Interviewer: The target is a thioesterase from Longimonas: MPRTRIAIPDDAAVMHTATLPVRWGDMDAFRHVNNTKFFRYFEQTRVEWLRTLPGASMEGEVGPVVAHTACAFKQPLRHPATVRVELLSGVPGRSSIETYYRITTEAAPDTVVARGSASIVWIDFATGRPVALPDAMREALPA

The starting binder is a nanobody: EVQLVESGGGLVQAGGSLRLSCVASGIDIDKSVMAWYRQPPGNERDWVATIVKKYTNLADSVKGRFTVSRDNAKNTLYLQMNSLEPEDTATYYCWDIWKNIWGQGTLVTVSS

Folding the sequences together gives this model.
């Protein structure tokens, strides 16, 4: 297995934790959760987090898009299980947020199953151009 | 050093109101990101409200019924809960996100 490093910055803080069931249908023919499903676990956690932020709107002319995402797989994951996904973030950019993910299971909370990252950019959907994060959202993120 | 203490919970009839308080010591709540969460019996903690400076946000399930606010002079966070429903039954926690400090919780029971 190739060695992939996702380094979570020392100043990143846990912003949200999601608990998600692993579904039987998440597994592939090799009886492990398919690697692509981890990105859905990241996405669910991120959506839950964004909904808590002041000034966050899931409707409107501006919104977040994922510019880059990656996952480092550490342990195989199988149904049945319940994953615990921590989302971390540090100081945001003008139009962007760097998010990091740490996945464990309820059965083995000290064993990292996967780490991830996603770069999120706020864009104007009409123009496709980056826009500054809403002020209310920036105030709820690390300074 | 940092301590959060919730109070104001209790038994209330459906349609009633309660105001929860979270008294903070060791931190200035108007310079932190504060949140209310609740944990229904046998379930996970769910987000209820967030407040930072003048900005607030509430979960869809409580919008129009709950209000989050604070009194800086008393260093106290409030959750005003109106039109309570049995599904609002939970232990309510306040959370200082930057310090990662939780209070011990206050139980709200809404009877039908």
């Amino acid at each position: 297995m190739p060695r992939t490093r996702i380094a979570i910055p020392d100043d990143a803080a846990v912003m949200h934790t999601a608990t998600l069931p692993v579904r039987w249908g998440d597994m592939d023919a090799f009886r492990h959760v398919n690697n692509t499903k981890f990105f859905r676990y990241f996405e669910q956690t991120r959506v839950e987090w964004l909904r808590t932020l002041p000034g966050a709107s899931m409707e409107g002319e501006v919104g977040p898009v994922v510019a880059h995402t990656a996952c480092a797989f550490k342990q195989p994951l199988r149904h049945p299980a319940t994953v615990r996904v921590e989302l971390l973030s540090g100081v945001p950019g003008r139009s962007s947020i760097e998010t990091y993910y740490r996945i464990t299971t309820e059965a083995a909370p000290d064993t990292v199953v996967a780490r991830g990252s996603a770069s999120i950019v706020w864009i104007d959907f009409a123009t496709g151009r980056p826009v500054a994060l809403p002020d209310a959202m920036r105030e709820a993120l690390p300074a | 050093e940092v301590q959060l203490v919730e109070s104001g919970g209790g038994l209330v009839q459906a349609g009633g109101s309660l105001r929860l308080s979270c008294v903070a010591s060791g931190i200035d709540i108007d310079k932190s990101v504060m949140a209310w969460y609740r944990q229904p019996p046998g379930n996970e903690r769910d987000w209820v409200a967030t407040i930072v400076k003048k900005y607030t946000n509430l979960a869809d399930s409580v919008k129009g019924r709950f209000t989050v606010s604070r009194d800086n002079a008393k260093n106290t966070l409030y959750l005003q809960m109106n039109s309570l429903e049995p599904e609002d039954t939970a232990t309510y926690y306040c959370w200082d996100i930057w310090k990662n400090i939780w209070g011990q919780g206050t139980l709200v029971t809404v009877s039908s």

Designer: All structures and outcomes here are computed predictions about the interface, not measurements.

Interviewer: What does Y55->K + W98->N do to the binder?

Designer: Y55 rests against target P54, A136 and E139, and W98 against target M15, A140, L141 and P142. Predicted binding is greatly reduced, and no reliable pose emerges. Losing both aromatic rings probably strips away too much packing surface.

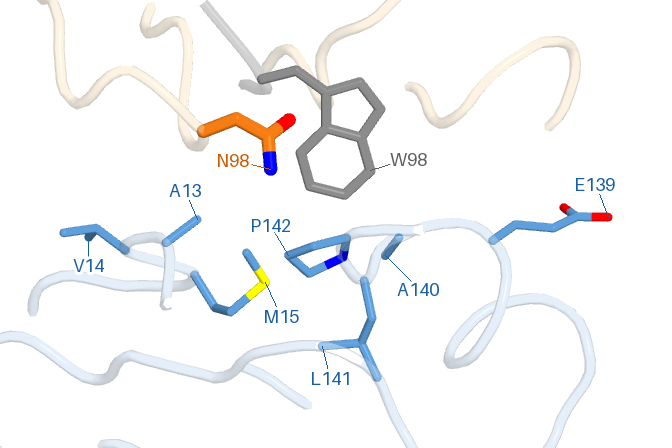
W98->N near target M15, A140, L141 and P142, with the old side chain gray, the new one orange and target residues blue. Each close-up shows one of several predicted models, with close polar atoms joined by dashes; the text counts only contacts that most of the models share.

Interviewer: And Y55->L + T56->R?

Designer: Y55 covers target P54, A136 and E139, while T56 only grazes that proline. The pair ranks far lower, with no clear placement. Leucine may be a poor substitute for a flat ring, though the arginine could also contribute.

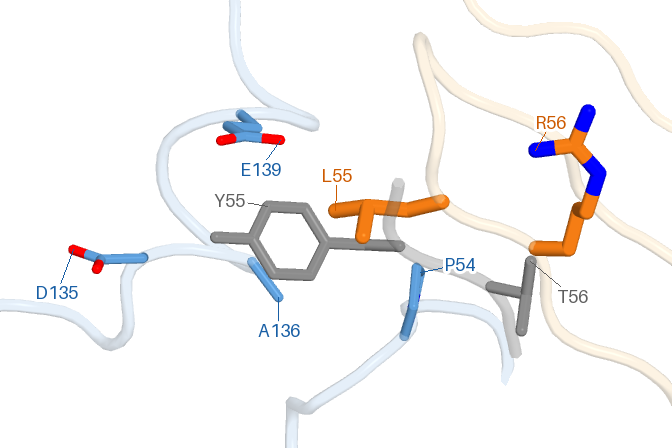
Y55->L + T56->R near target P54, A136 and E139.

Interviewer: What about T50->E + N57->Q?

Designer: Both old residues hydrogen-bond to the target backbone, T50 at T52 and N57 at R51 and L53. The changes are expected to hurt badly, leaving the pose uncertain. Backbone bonds demand precise spacing, which longer side chains may overshoot.

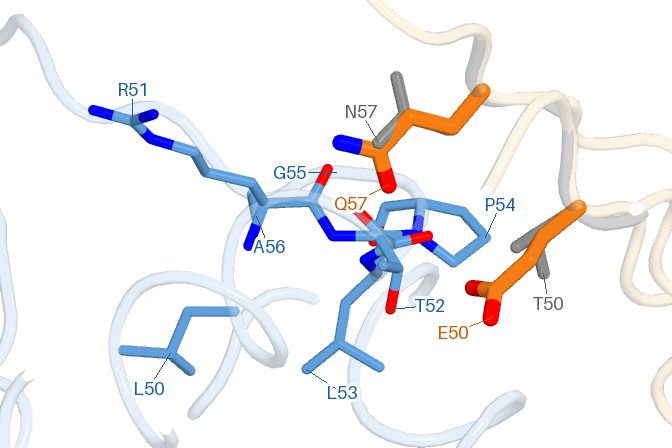
T50->E + N57->Q overlaid on the parent pose, near target R51, T52 and L53.

Interviewer: How does S32->T + V52->T fare?

Designer: S32 has no stable contact, and V52 sits against target E139 and A140. Predicted binding is improved, so this becomes the parent sequence. Binder T32 stays uninvolved, while binder T52 keeps the packing and hydrogen-bonds to target E139. The backbones of binder K53 and K54 also bond to that glutamate, although K53 loses its salt bridge. Threonine adds a hydroxyl within valine's shape, which may suit this spot, but neither change is tested alone.

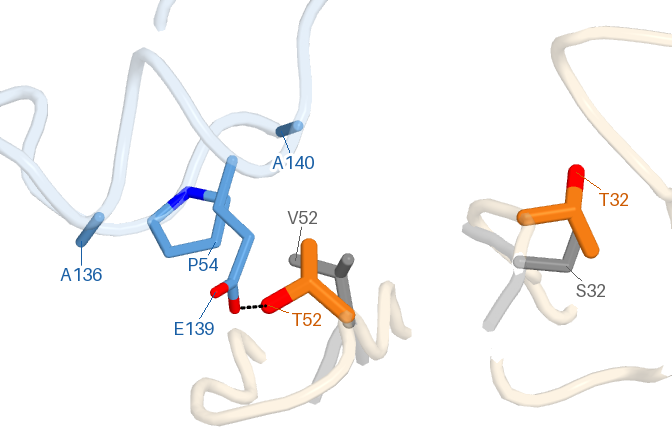
S32->T + V52->T, shown with target E139 and A140.

Interviewer: From there, what about N57->P + I97->V?

Designer: N57 bonds to the target backbone from R51 to L53, and I97 touches target M15. The predicted effect is negative. V97 keeps its contact, but P57 only leans on target P54. Proline cannot donate hydrogen bonds, which plausibly explains the drop.

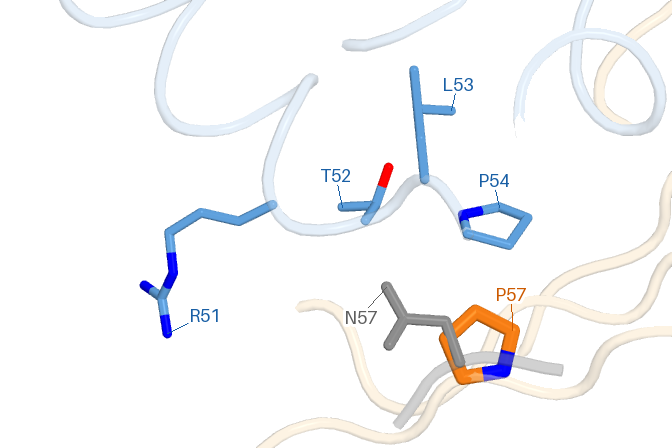
N57->P beside target R51 through P54.

Interviewer: Suppose the step is I97->M + N100->Q?

Designer: I97 touches target M15, and N100 has no consistent partner. This ranks higher and becomes the parent sequence. M97 reaches target L53, while Q100 lies against target V14 and bonds to the backbone there and at M15. Extra reach probably lets one or both of these CDR3 residues span a gap.

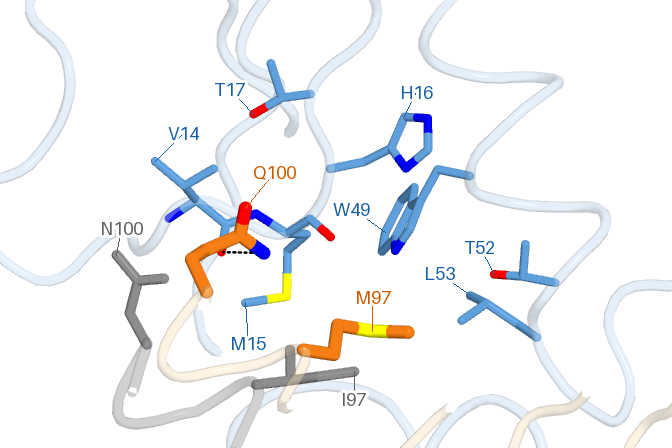
I97->M + N100->Q near target V14, M15, W49 and L53.

Interviewer: What happens with K53->R + T56->S?

Designer: K53 bonds to target E139 through its backbone, and T56 brushes target P54. The pair is predicted to be helpful, and both enter the parent sequence. R53 and S56 make the same contacts as before, so those don't explain the gain. Elsewhere, binder K54 gains a salt bridge and Y55 a hydrogen bond, both with target D135, and binder M97 meets target M15. The benefit may come from a small shift in CDR2.

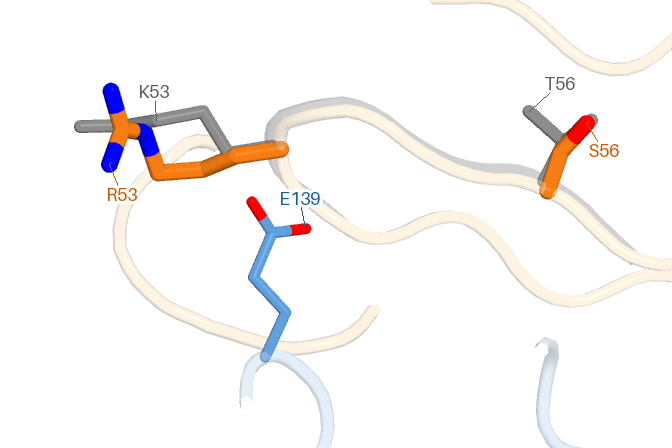
K53->R + T56->S, shown with target E139.

Interviewer: And T52->V + S56->T?

Designer: Binder T52 bonds to target E139 and touches A140, while S56 skims target P54. Predicted binding is essentially unchanged, and the parent sequence stays. V52 sits against target P54, E139 and A140. Hydrogen bonds to E139 and the salt bridge to target D135 disappear, but binder D46 pairs with target R51 and binder N57 regains a backbone bond. These may cancel out, so the hydroxyl at binder position 52 looks dispensable.

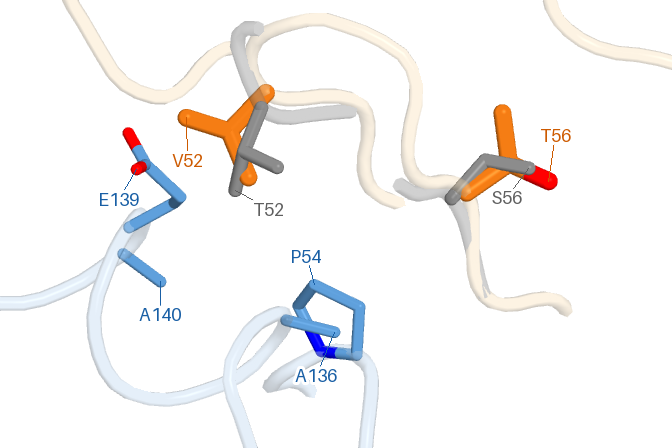
T52->V + S56->T near target P54, E139 and A140.

Interviewer: What comes of T52->N + W98->L?

Designer: Binder T52 engages target E139. W98 lies among target M15, A140, L141 and P142, also bonding to the A140 backbone. This is predicted to be very harmful, and the binder has no dependable pose. Leucine lacks tryptophan's breadth and ring NH, a likely cost, though asparagine may also fit poorly.

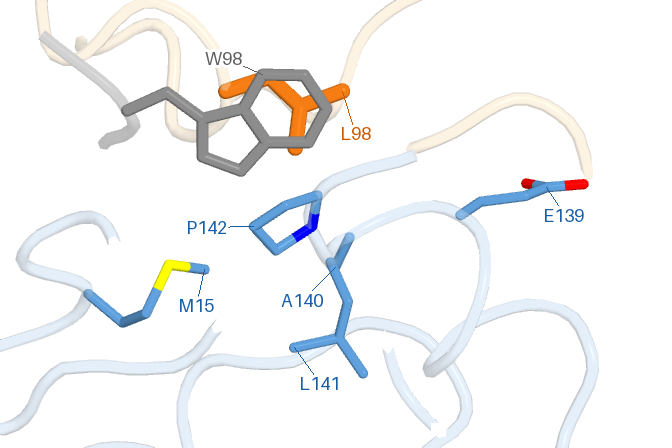
W98->L near target M15, A140, L141 and P142.

Interviewer: How about W98->R + Q100->G?

Designer: W98 occupies that nonpolar patch, and Q100 touches target V14 and bonds to the M15 backbone. Predicted binding is sharply reduced. Neither replacement holds a lasting contact, and binder M97 leaves target W49 and L53. Charged arginine presumably suits the patch badly, while glycine has no side chain to reach the strand.

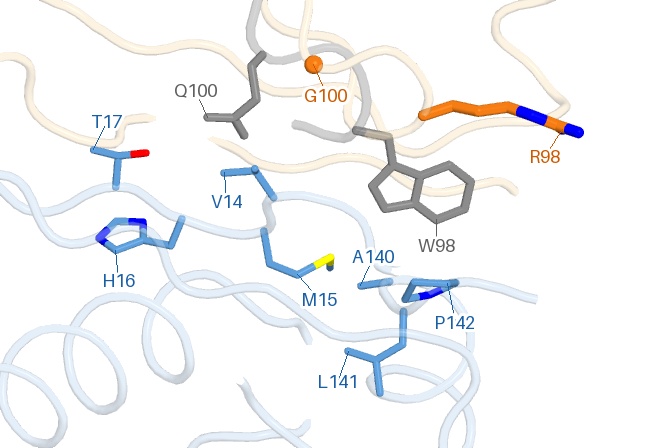
W98->R + Q100->G near target V14, M15, A140 and P142.

Interviewer: Where does T52->I + Y55->G land?

Designer: Binder T52 bonds to target E139, while Y55 spans target P54, A136 and E139 and bonds to D135. The variant ranks much lower. I52 touches target P54, A136 and E139 without a hydrogen bond, G55 hardly reaches P54, and binder N57 and M97 lose target L53. The tyrosine ring may support neighboring contacts in a way that isoleucine nearby cannot replace.

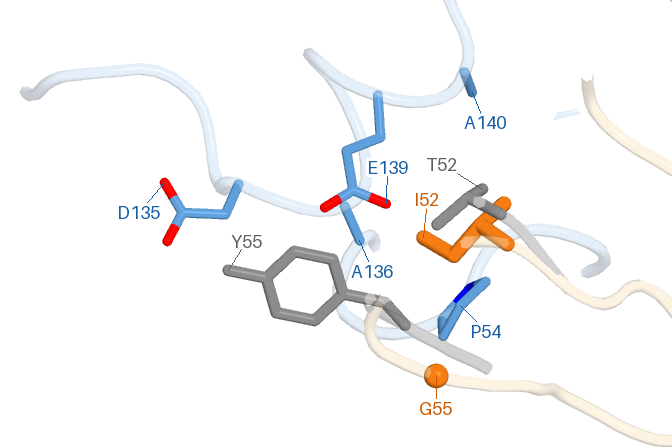
T52->I + Y55->G near target P54, D135, A136 and E139.

Interviewer: What of N57->L + M97->V?

Designer: N57 bonds to the backbone of target R51 and L53, and M97 nestles against target M15, W49 and L53. This is expected to hurt. L57 lies along target T52 to P54 without hydrogen bonds, V97 retains only target M15, and the bonds to target D135 vanish. Lost polar groups and shorter reach are both plausible causes.

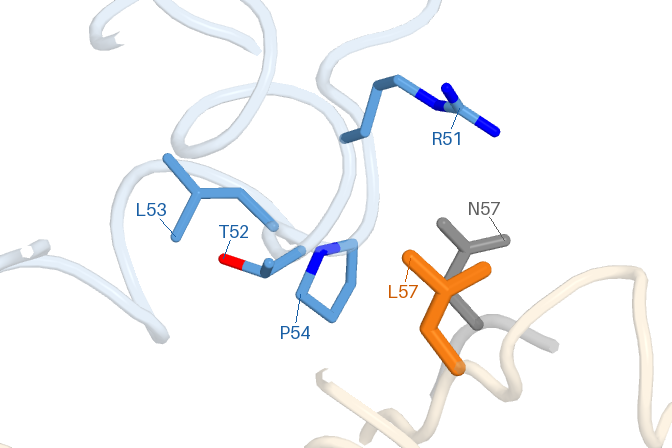
N57->L beside target R51 through P54.

Interviewer: And if the changes are T50->D + Y55->N?

Designer: T50 bonds to the backbone of target T52, and Y55 bridges target P54 and the helix around A136. The predicted effect is strongly negative, with no trustworthy pose. Aspartate cannot donate a hydrogen bond as threonine does, and asparagine has no ring, so either could be responsible.

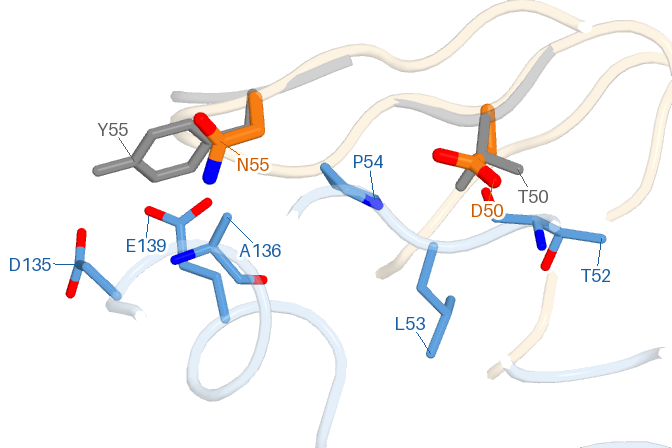
T50->D + Y55->N overlaid on the parent pose, near target T52, P54 and A136.

Interviewer: What does K54->F + Y55->R give?

Designer: K54 forms a salt bridge with target D135 and a backbone bond with E139, and Y55 touches both acids. It ranks far below the parent sequence, and its placement is unresolved. My inference is that a positive charge moved one position along cannot stand in for the lysine and ring together.

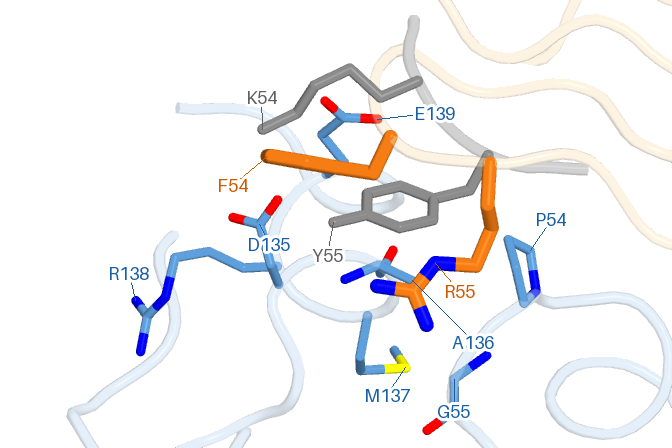
K54->F + Y55->R overlaid on the parent pose, near target P54, D135 and E139.

Interviewer: How does T50->E + Y55->L compare?

Designer: T50 holds the target backbone at T52, while Y55 covers target P54 and the adjacent helix. Predicted binding is heavily reduced, with no pose firm enough to interpret. Glutamate may be too long, or leucine too small, but their effects cannot be separated.

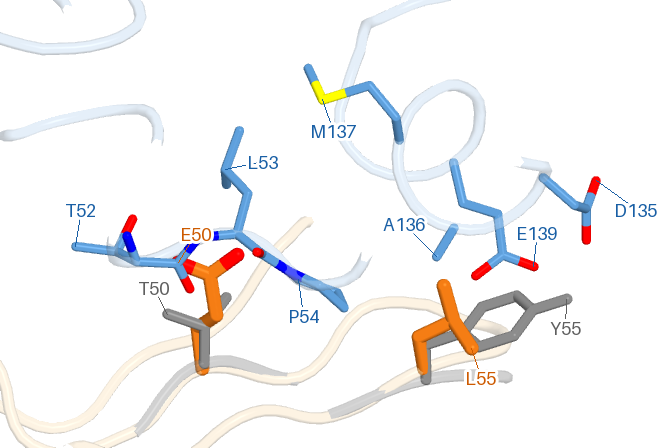
T50->E + Y55->L overlaid on the parent pose, near target T52, P54 and D135.

Interviewer: What about T52->H + W98->V?

Designer: Binder T52 sits against target E139 and A140, and W98 stretches from target M15 to P142. The pair is expected to hurt severely, and no convincing pose appears. Histidine could crowd the helix, while valine probably leaves much of the nonpolar patch uncovered.

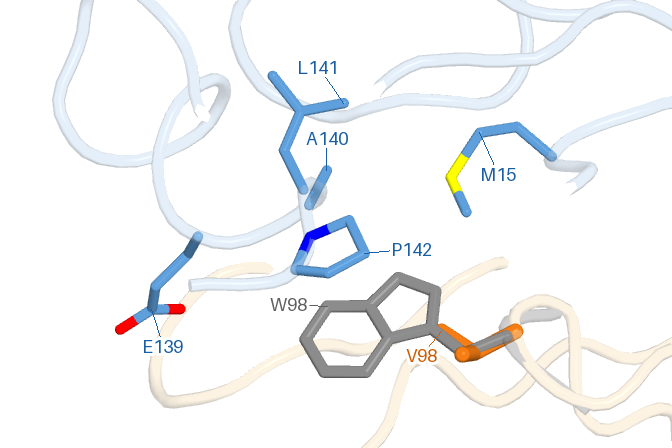
W98->V overlaid on the parent pose, near target M15, A140 and P142.

Interviewer: And T50->F + Q100->Y?

Designer: Both old residues bond to the target backbone, at T52 and M15 respectively. This is predicted to be highly harmful, leaving the binder's position unclear. Bulky rings may not fit where slimmer polar groups approach the main chain.

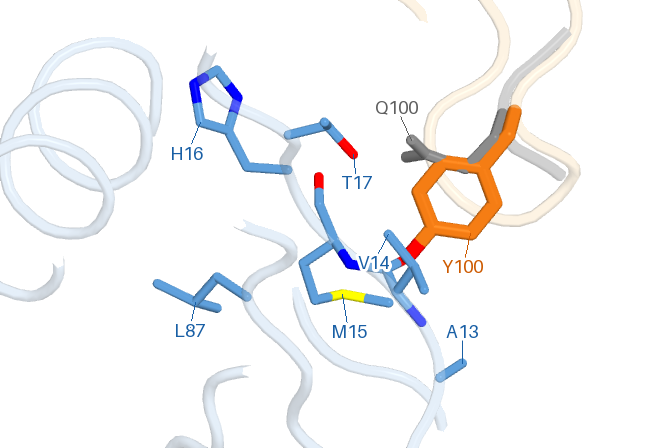
Q100->Y overlaid on the parent pose, near target V14, M15 and H16.

Interviewer: What follows from V33->F + Y55->N?

Designer: V33 touches target A140, and Y55 lies along the same helix. The variant ranks far lower and lacks a reliable pose. Crowding by phenylalanine, loss of the tyrosine ring, or both could explain it.

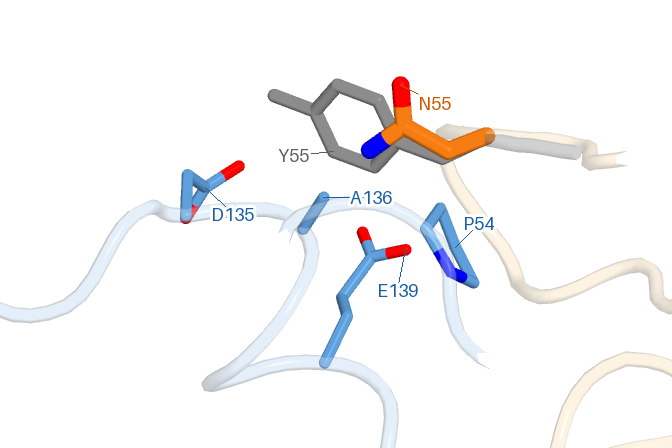
Y55->N overlaid on the parent pose, near target P54, D135, A136 and E139.

Interviewer: Which design ranks highest overall?

Designer: The one carrying S32->T + V52->T + K53->R + T56->S + I97->M + N100->Q. Its predicted binding is greatly improved over the start, and its interface is modelled with confidence.

Its sequence is: EVQLVESGGGLVQAGGSLRLSCVASGIDIDKTVMAWYRQPPGNERDWVATITRKYSNLADSVKGRFTVSRDNAKNTLYLQMNSLEPEDTATYYCWDMWKQIWGQGTLVTVSS

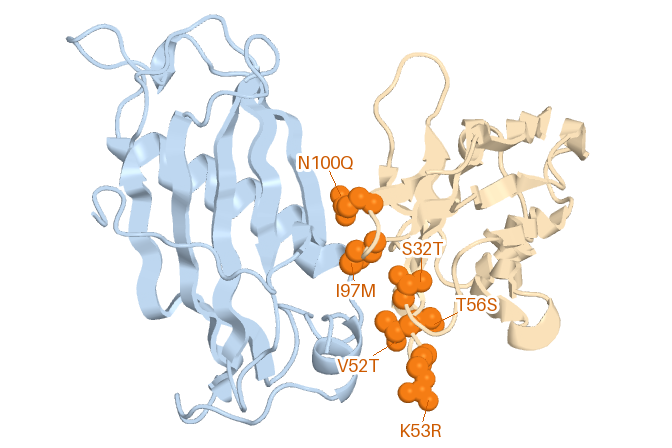
The whole final complex, with the target pale blue, the binder pale orange and side chains that differ from the start as orange spheres.

Interviewer: So what does this target want from a binder?

Designer: The predictions favor two aromatic anchors: binder Y55 between target P54 and the helix bearing D135 and E139, and binder W98 on target M15, A140, L141 and P142. They also favor a long nonpolar side chain at binder position 97, reaching target M15, W49 and L53.

Exposed target backbone appears to want neutral polar partners of suitable length: binder T50 and N57 along target R51 to L53, and binder Q100 at target M15. Beside the acidic helix, the favored binder has lysine at 54 and compact residues at 33 and 52, with threonine or valine both plausible at 52.

Because changes come in pairs, these individual roles are inferences. Still, the predictions argue against replacing either aromatic anchor, putting acidic or bulky groups at binder position 50, or giving up the hydrogen-bonding amide at 57.